# Side-chain requirements of a minibinder against FlgN

The flagella synthesis protein FlgN poses a problem of mixed chemistry. Along its helices, leucine, valine and methionine side chains lie among glutamines, asparagines and charged groups. A binder must cover the nonpolar surface while leaving the polar groups hydrogen bonded, either to itself or to water.

The target sequence is: MENLALILEKMYGALCELEVTLLEENTQLSGSQIDPVSLQVVTDKKSSLLAAIAHYDTRRQEEETLHHQRAPYAGIQGLETSWQQIHQLTVRLSELNQRSGLLLEKQQENVRKLQNAMNKTRVGQMVYGSDGQSRTGASGRSFNINV

The starting design, a helical minibinder of 75 residues, is: MSLFEKLREDMEETDSLEKLLLTVFEEFKKAVEEGNDEAVEAFAKSYDLREIARGLKNPEEREEFERLIEEVASQ

Predicted structure:
């Protein structure tokens, strides 16, 4: 009883820290420039918190077996409320993680667009700037491809 | 599968840092191989390429990326 309440308290605390960490990840991935050092700090913290949550969940299940209790701990004051808070927070974390995934995809697309935009500009310059470029690069090849 | 096991699996599958660093590496490498000097300069201005290379977990990919950076810097 008291051990289970402490486990749920520790689990909830780790989930709250994970929420802060995921919000920071969302902020980092929303930026116009990516800071790999800052993102590495966030990634390491996420891994540490996930390991802690997994540890507490294992201990929670062991206590359930030992004392013949079951989530959601219906009618047990404090435990039922704590479990409900944990469940709600875990749903929010799943939503934040889905948002991080979408932001990552956008950042990867921006990386690919950087090269594609340069290619389109280079080809367009060859077409539009044929007058200026044709005086020096009449061959039409990309003259400055470093051999 | 518990709610937390699913959350952990989903979050581990979205290793966003490694995926992003590899994407930068792959596109930079493509720009170098195609001789697209404007793109190579754009990548060097947009990213700290040495820091990105240090962040790669695979040492062979890290060493390859570092070699490409040195090749470009020596031009």
């Amino acid at each position: 009883m008291e051990n289970l309440a402490l486990i749920l308290e520790k689990m909830y605390g780790a989930l709250c820290e994970l929420e802060v960490t995921l919000l920071e990840e969302n902020t980092q991935l929303s930026g116009s420039q990516i800071d790999p050092v800052s993102l590495q700090v966030v990634t390491d913290k996420k891994s540490s918190l996930l390991a802690a949550i997994a540890h507490y969940d294992t201990r929670r299940q062991e206590e359930e077996t030992l004392h013949h209790q079951r989530a959601p701990y219906a009618g047990i004051q404090g435990l039922e409320t704590s479990w409900q808070q944990i469940h709600q927070l875990t749903v929010r974390l799943s939503e934040l993680n889905q948002r991080s995934g979408l932001l990552l995809e956008k950042q990867q697309e921006n990386v690919r667009k950087l090269q594609n935009a340069m290619n389109k500009t280079r080809v367009g310059q060859m077409v539009y700037g044929s007058d200026g470029q044709s005086r020096t690069g009449a061959s039409g090849r990309s003259f400055n491809i470093n051999v | 599968m518990s709610l937390f096991e699913k959350l952990r699996e989903d979050m581990e599958e979205t290793d966003s840092l490694e995926k992003l660093l590899l994407t930068v590496f792959e596109e930079f490498k493509k720009a170098v191989e195609e001789g697209n000097d404007e793109a190579v300069e754009a990548f060097a201005k947009s990213y700290d390429l040495r820091e990105i290379a240090r962040g790669l977990k695979n040492p062979e990919e890290r060493e390859e990326f570092e070699r490409l950076i040195e090749e470009v810097a020596s031009q």

Each candidate applies edits to the best binder so far, termed the parent, and is compared with it. All structures and binding effects are computed estimates that await experimental confirmation.

(1) The first candidate changes asparagine 36 to leucine and glutamate 38 to methionine. Asn36, in a loop, hydrogen bonds to target Asn119, while Glu38 in helix 3 grazes target Met118 and Gln125. Together the edits are predicted to hurt binding severely, and the parent stands. No reliable pose emerges, so the loss of a polar partner for Asn119 is only a possible cause.

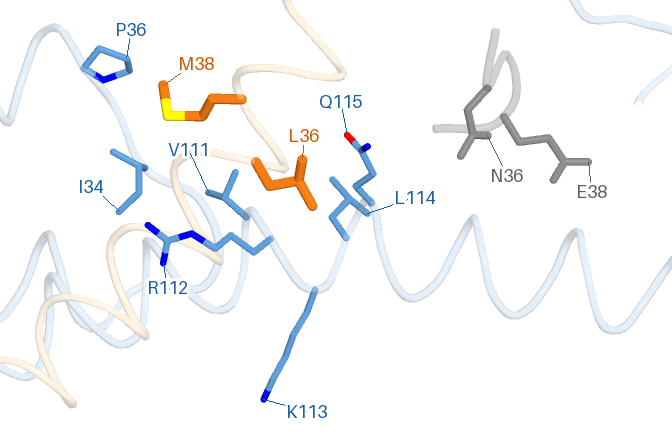
Asparagine 36 to leucine and glutamate 38 to methionine, overlaid on the parent's pose near target Val111, Leu114 and Gln115, with old side chains gray, new ones orange and target residues blue. Dashes in these pictures mark polar contacts in a single prediction; the description keeps to bonds found in a majority of the models.

(2) The edits are leucine 3 to histidine and alanine 31 to leucine. Leu3 in helix 1 rests on target His87 and Thr90; Ala31 in helix 2 just reaches target Gln115. Predicted association is on par with the parent, which is retained. The pose shifts, His3 makes only faint contact, and Leu31 meets target Gln115 and Asn119, so gains and losses may cancel.

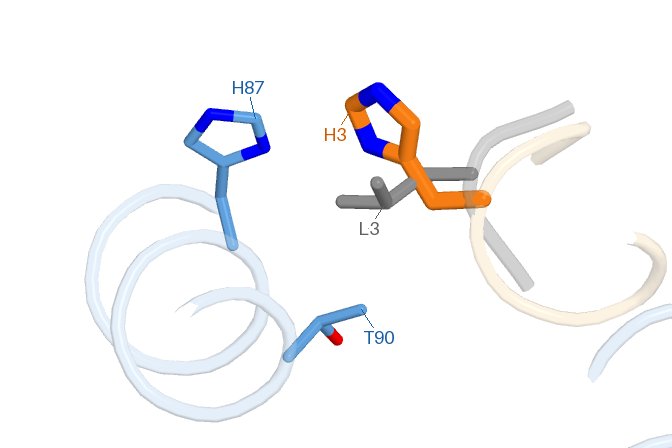
Leucine 3 to histidine, beside target His87 and Thr90.

(3) This candidate changes leucine 17 to proline and proline 59 to glutamate. Leu17, early in helix 2, contacts target Leu39 and Gln40; Pro59 in helix 5 has no lasting contact. The variant is modelled as an improved binder and becomes the parent. Pro17 meets target Glu25 and Leu39, Glu59 stays free, and the binder's Gly55 backbone bonds to target Gln40. Proline suits a helix's first turn and may steady this one, although neither edit is tested alone.

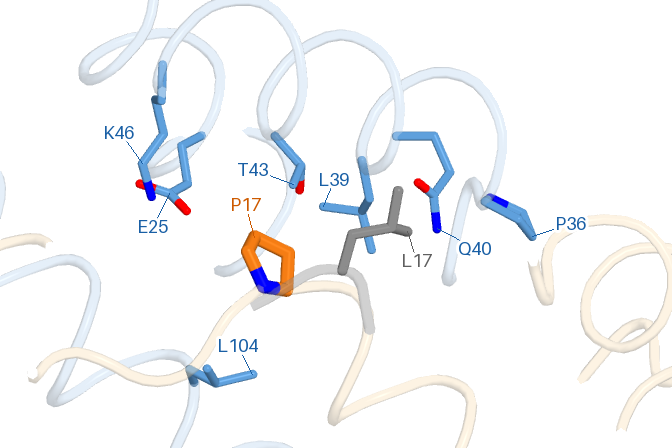
Leucine 17 to proline, among target Glu25, Leu39, Gln40 and Thr43.

(4) Next come aspartate 10 to glutamate and leucine 21 to alanine. Asp10 in helix 1 bonds through its backbone to target Asn97, and Leu21 in helix 2 lies against target Pro36. The pair is predicted to help binding and is carried forward. Glu10 keeps the backbone bond and adds a hydrogen bond to target Ser94, while Ala21 releases Pro36. Binder Leu7 and Arg8 now reach target Leu50, suggesting that the edits jointly seat helix 1 better.

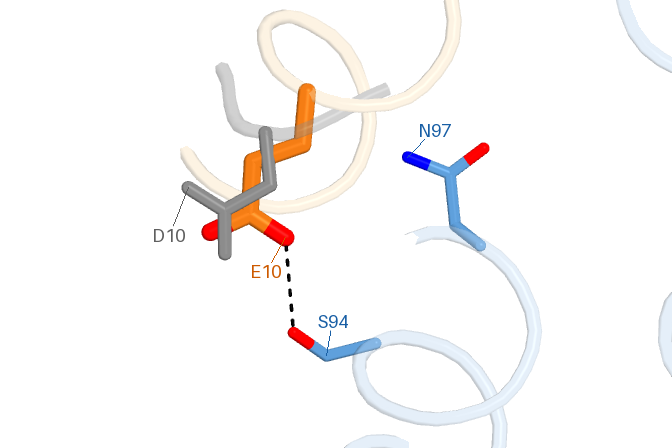
Aspartate 10 to glutamate, with target Ser94 and Asn97.

(5) The edits are lysine 45 to arginine and glutamate 61 to leucine. Lys45 in helix 3 brushes target Gln33, and Glu61 in helix 5 lies off the interface. Computed association roughly matches the parent's, and neither edit is kept. Arg45 preserves both the charge and the marginal contact, and Leu61 finds no partner, which plausibly explains the indifference.

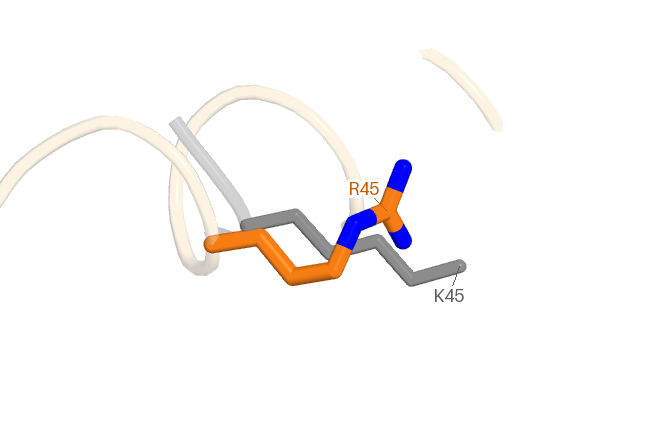
Lysine 45 to arginine, with no target residue near enough to draw.

(6) This candidate changes glutamate 10 to aspartate and glutamate 38 to leucine. Glu10 bonds to target Ser94 and Asn97, while Glu38 now rests on target Met118. The predicted binder is about equivalent, so the parent remains. The Ser94 bond disappears, but Leu38 spreads across target Met118, Thr121 and Arg122, perhaps compensating. Binder Asn36 also loses its bond to Asn119, so that loss alone is unlikely to explain candidate 1.

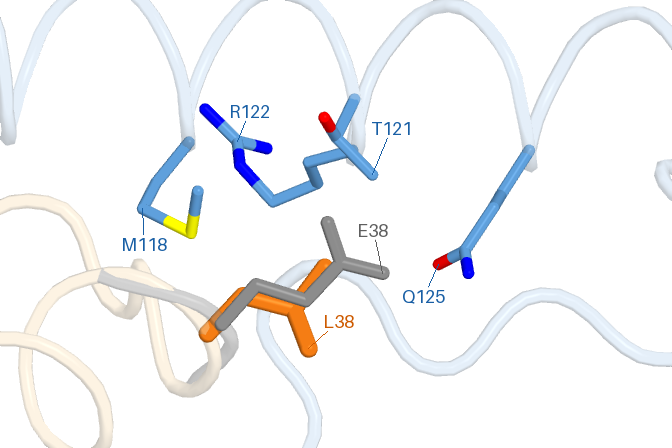
Glutamate 38 to leucine, near target Met118, Thr121 and Arg122.

(7) Here the edits are leucine 20 to aspartate and arginine 50 to methionine. Leu20 in helix 2 sits against target Ile34 and Gln107; Arg50 in helix 4 skims target Val147. The combination is expected to hurt binding greatly and is discarded. The complex cannot be placed with confidence, but the cost of burying a carboxylate beside isoleucine is a reasonable suspect.

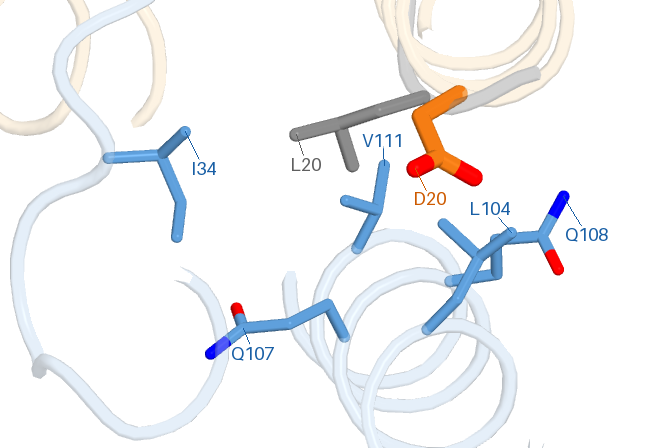
Leucine 20 to aspartate, overlaid on the parent's pose among target Ile34, Leu104 and Gln107.

(8) The next pair is glutamate 27 to isoleucine and glutamate 38 to proline. Glu27 in helix 2 lies along target Val111 and Arg112, and Glu38 against target Met118. Predicted association is strongly disfavored, and the parent stays. Ile27 adds contact with target Gln115, which loses its hydrogen bond to binder Glu34, and Pro38 scarcely reaches Met118. Removing an acid beside Arg112, or constraining helix 3 with proline, could be responsible.

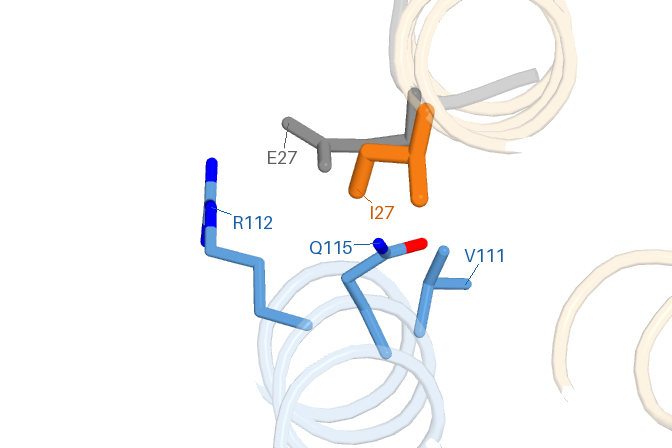
Glutamate 27 to isoleucine, with target Val111, Arg112 and Gln115.

(9) This candidate changes arginine 8 to tyrosine and leucine 20 to tyrosine. Arg8 contacts target Leu50, and Leu20 target Ile34 and Gln107. The variant is modelled as a compromised binder and is set aside. Both tyrosines keep those partners, yet contacts with target Leu93, Gln115 and Met118 are lost elsewhere, as though the rings fit at the expense of the wider interface.

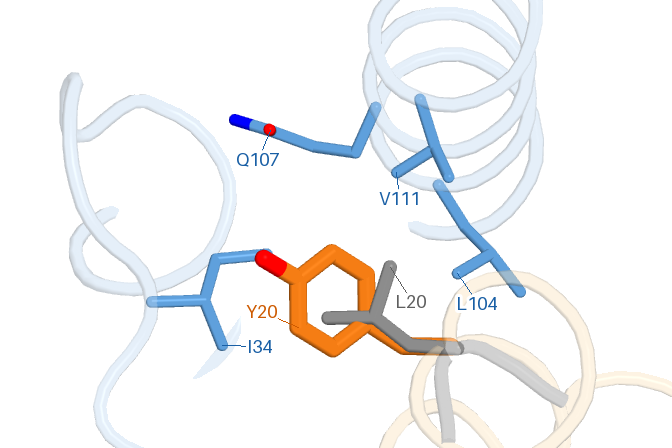
Leucine 20 to tyrosine, among target Ile34, Leu104 and Gln107.

(10) The edits are threonine 14 to serine and alanine 44 to serine. Thr14, ending helix 1, touches target Ser100; Ala44 in helix 3 has no regular target partner. They are predicted to hurt binding and are dropped. Ser14 bonds to target Asn97, but contacts with target Gln115 and Met118 lapse. Losing threonine's methyl group or alanine's helix preference may outweigh the new bond.

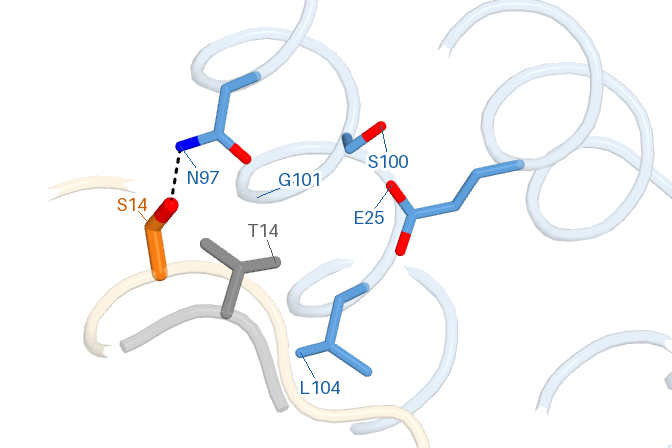
Threonine 14 to serine, near target Asn97 and Ser100.

(11) Helix 2 receives serine 16 to tyrosine and valine 24 to isoleucine. Ser16 hydrogen bonds to target Glu25 amid target Leu29, Leu39 and Leu104, and Val24 meets target Val111. Computed association is heavily disfavored, leaving the parent in place. Ile24 keeps its partner, while Tyr16 trades the Glu25 bond for bonds to the target backbone at Asn97 and Gly101. Helix 1 loses contacts, suggesting that the added bulk displaces its neighbors.

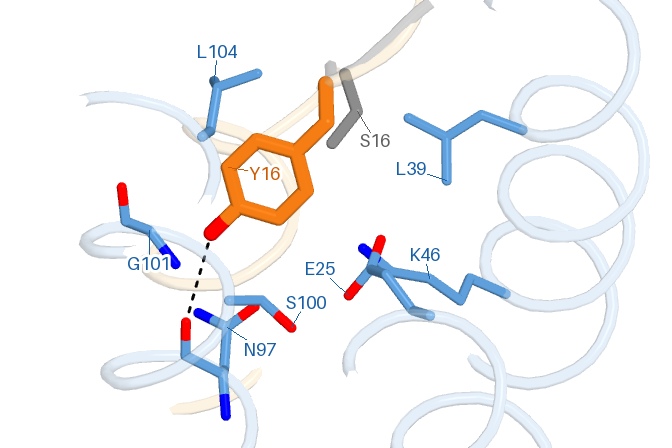
Serine 16 to tyrosine, among target Glu25, Asn97, Gly101 and Leu104.

(12) This candidate changes aspartate 15 to glutamate and aspartate 37 to leucine. Asp15, in a loop, grazes target Thr43; Asp37 in helix 3 touches target Phe143. It is predicted to be a weaker binder and is not retained. Leu37 keeps Phe143 and Glu15 loses its light contact, changes too small to explain the result clearly. Aspartate may cap the start of helix 2 better than glutamate does.

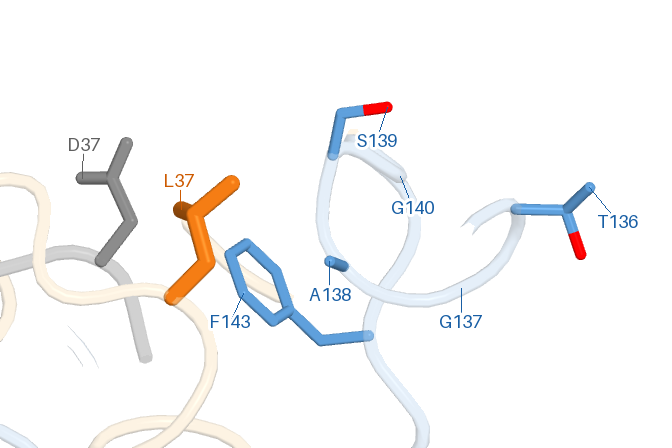
Aspartate 37 to leucine, near target Ser139, Gly140 and Phe143.

(13) The edits are threonine 23 to asparagine and glutamine 75 to methionine. Thr23 in helix 2 bonds to target Gln108 and touches target Val111 and Arg112; terminal Gln75 is unengaged. The pair is predicted to hurt binding markedly and is rejected. Asn23 loses the bond and the Arg112 contact, while Met75 only brushes the target's tail. Threonine's pairing of hydroxyl and methyl probably suits this mixed patch.

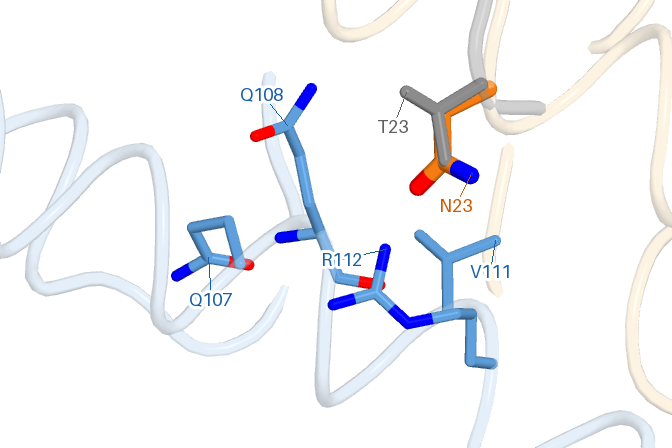
Threonine 23 to asparagine, with target Gln108, Val111 and Arg112.

(14) Next come valine 24 to leucine and leucine 49 to lysine. Val24 rests on target Val111, and Leu49 in helix 4 makes no sustained target contact. Modelled association is disfavored, and the parent holds. Leu24 retains Val111 and Lys49 gains no partner, but binder Leu20 moves from target Ile34 toward Leu104 and Gln108. Crowding at position 24 would also fit candidate 11, although lysine could instead disturb the binder's own packing.

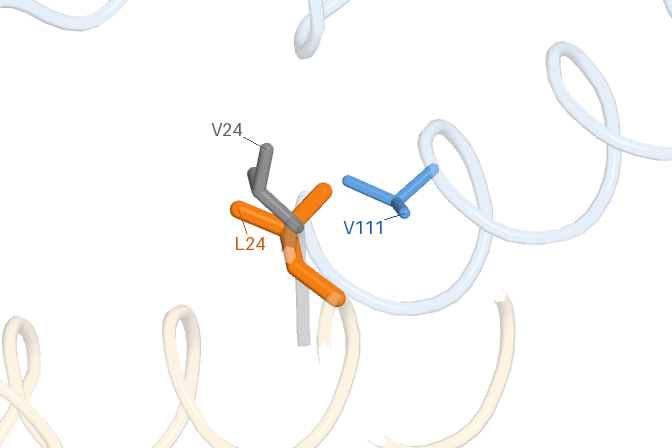
Valine 24 to leucine, beside target Val111.

(15) This candidate changes glutamate 18 to asparagine and lysine 45 to arginine. Glu18 in helix 2 has no persistent target contact, and Lys45 skims target Gln33. The variant is computed to be an improved binder and becomes the parent. Neither new residue gains a partner, so contacts do not explain the gain. The neutral result with Arg45 in candidate 5 points toward Asn18, perhaps through removal of a charge, without isolating it.

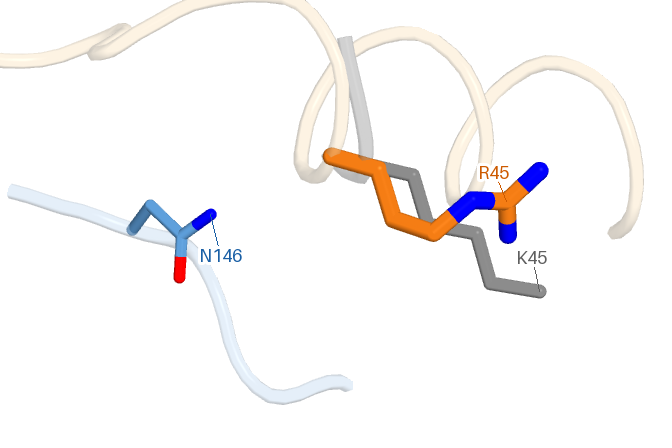
Lysine 45 to arginine, with target Asn146.

(16) Helix 3 receives aspartate 37 to glutamine and alanine 42 to glutamine. In this parent Asp37 has no stable partner, while Ala42 lies against target Leu114 and Met118. The edits leave predicted binding essentially unchanged and are not adopted. Gln37 remains free and Gln42 keeps only Leu114, suggesting some tolerance at this edge.

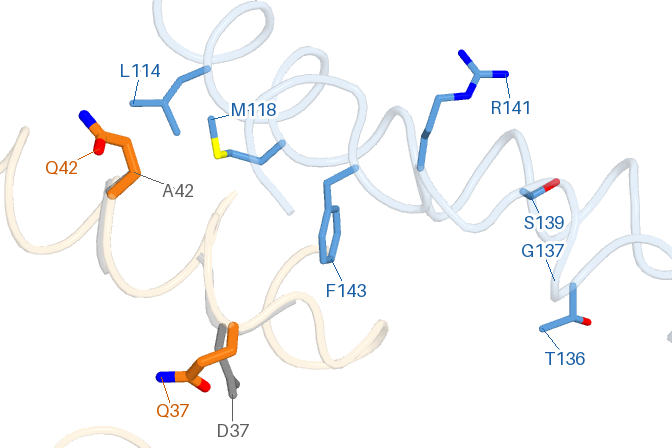
Alanine 42 to glutamine and aspartate 37 to glutamine, near target Leu114, Met118 and Phe143.

(17) The edits are phenylalanine 4 to methionine and lysine 30 to leucine. Phe4 in helix 1 sits among target Met11, Ile53, Asp57, Trp83, Ile86 and Thr90; Lys30 in helix 2 grazes target Gln115. Predicted association is level with the parent, which is kept. Met4 gives up Trp83 and Ile86 but reaches target Leu15, and Leu30 stays marginal. A flexible nonpolar chain apparently can replace the ring, perhaps helped by a new bond from binder Ser2 to Asp57.

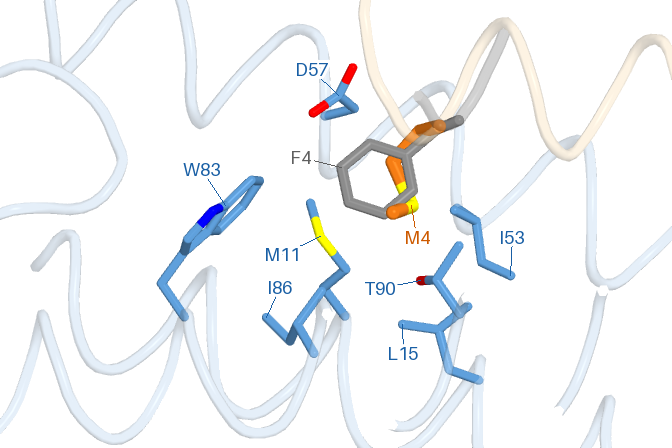
Phenylalanine 4 to methionine, among target Met11, Leu15, Ile53 and Trp83.

(18) This candidate changes phenylalanine 43 to serine and alanine 44 to phenylalanine. Phe43 in helix 3 covers target Val111, Leu114 and Gln115, whereas Ala44 is unengaged. The variant is modelled as a poorer binder and is not kept. Neither new residue holds a target contact, probably because moving the ring one position turns it about 100 degrees around the helix.

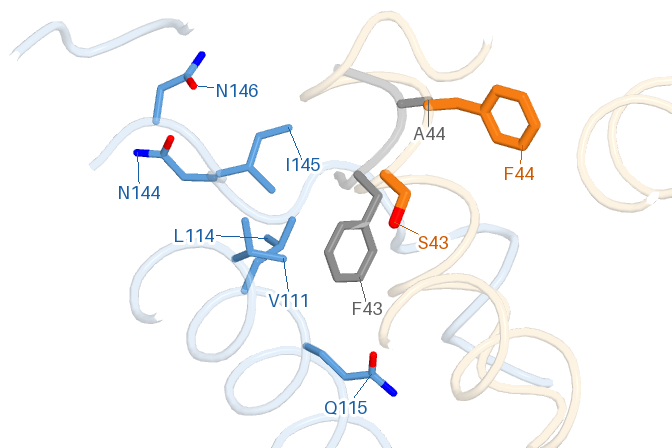
Phenylalanine 43 to serine and alanine 44 to phenylalanine, near target Val111, Leu114 and Gln115.

The best design is candidate 15, which carries Glu10, Pro17, Asn18, Ala21, Arg45 and Glu59. It is predicted to bind far better than the starting design, with a confidently modelled interface.

Its sequence is: MSLFEKLREEMEETDSPNKLALTVFEEFKKAVEEGNDEAVEAFARSYDLREIARGLKNEEEREEFERLIEEVASQ

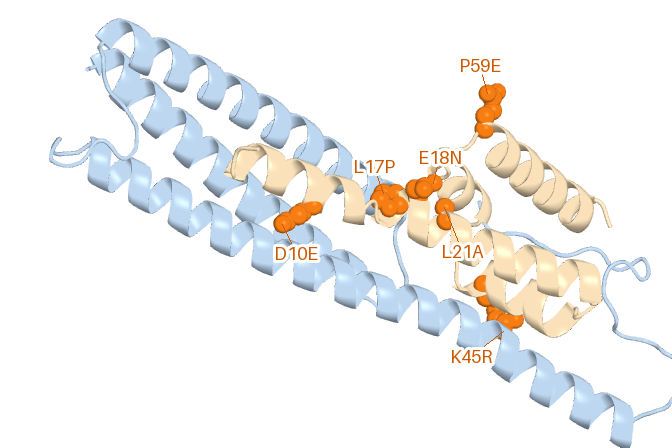
The final complex, with the target pale blue, the binder pale orange and side chains that differ from the start as orange spheres.

The predictions favor nonpolar anchors along the binder's first three helices. Position 4 takes phenylalanine or, apparently, methionine; binder Leu7 and Met11 cover target Leu50 and Leu93; Leu20 meets target Ile34; and Val24 and Phe43 gather around target Val111. Between these anchors, the models favor small hydroxyl residues, with Ser16 bonding to target Glu25 and Thr23 to target Gln108. Pro17, Glu10, Ala21 and Asn18 each accompany a predicted gain, although always with a second edit, and the last suggests that positions outside the interface can matter.

With the same caution about paired edits, the predictions disfavor an acid or an aromatic ring at position 20, added bulk at 16 and 24, asparagine at 23, and loss of the ring at 43. They also argue for keeping Glu27 and Asn36 polar and avoiding proline at 38. Overall, they favor side chains that match the local size and polarity of FlgN over those that merely touch more of it.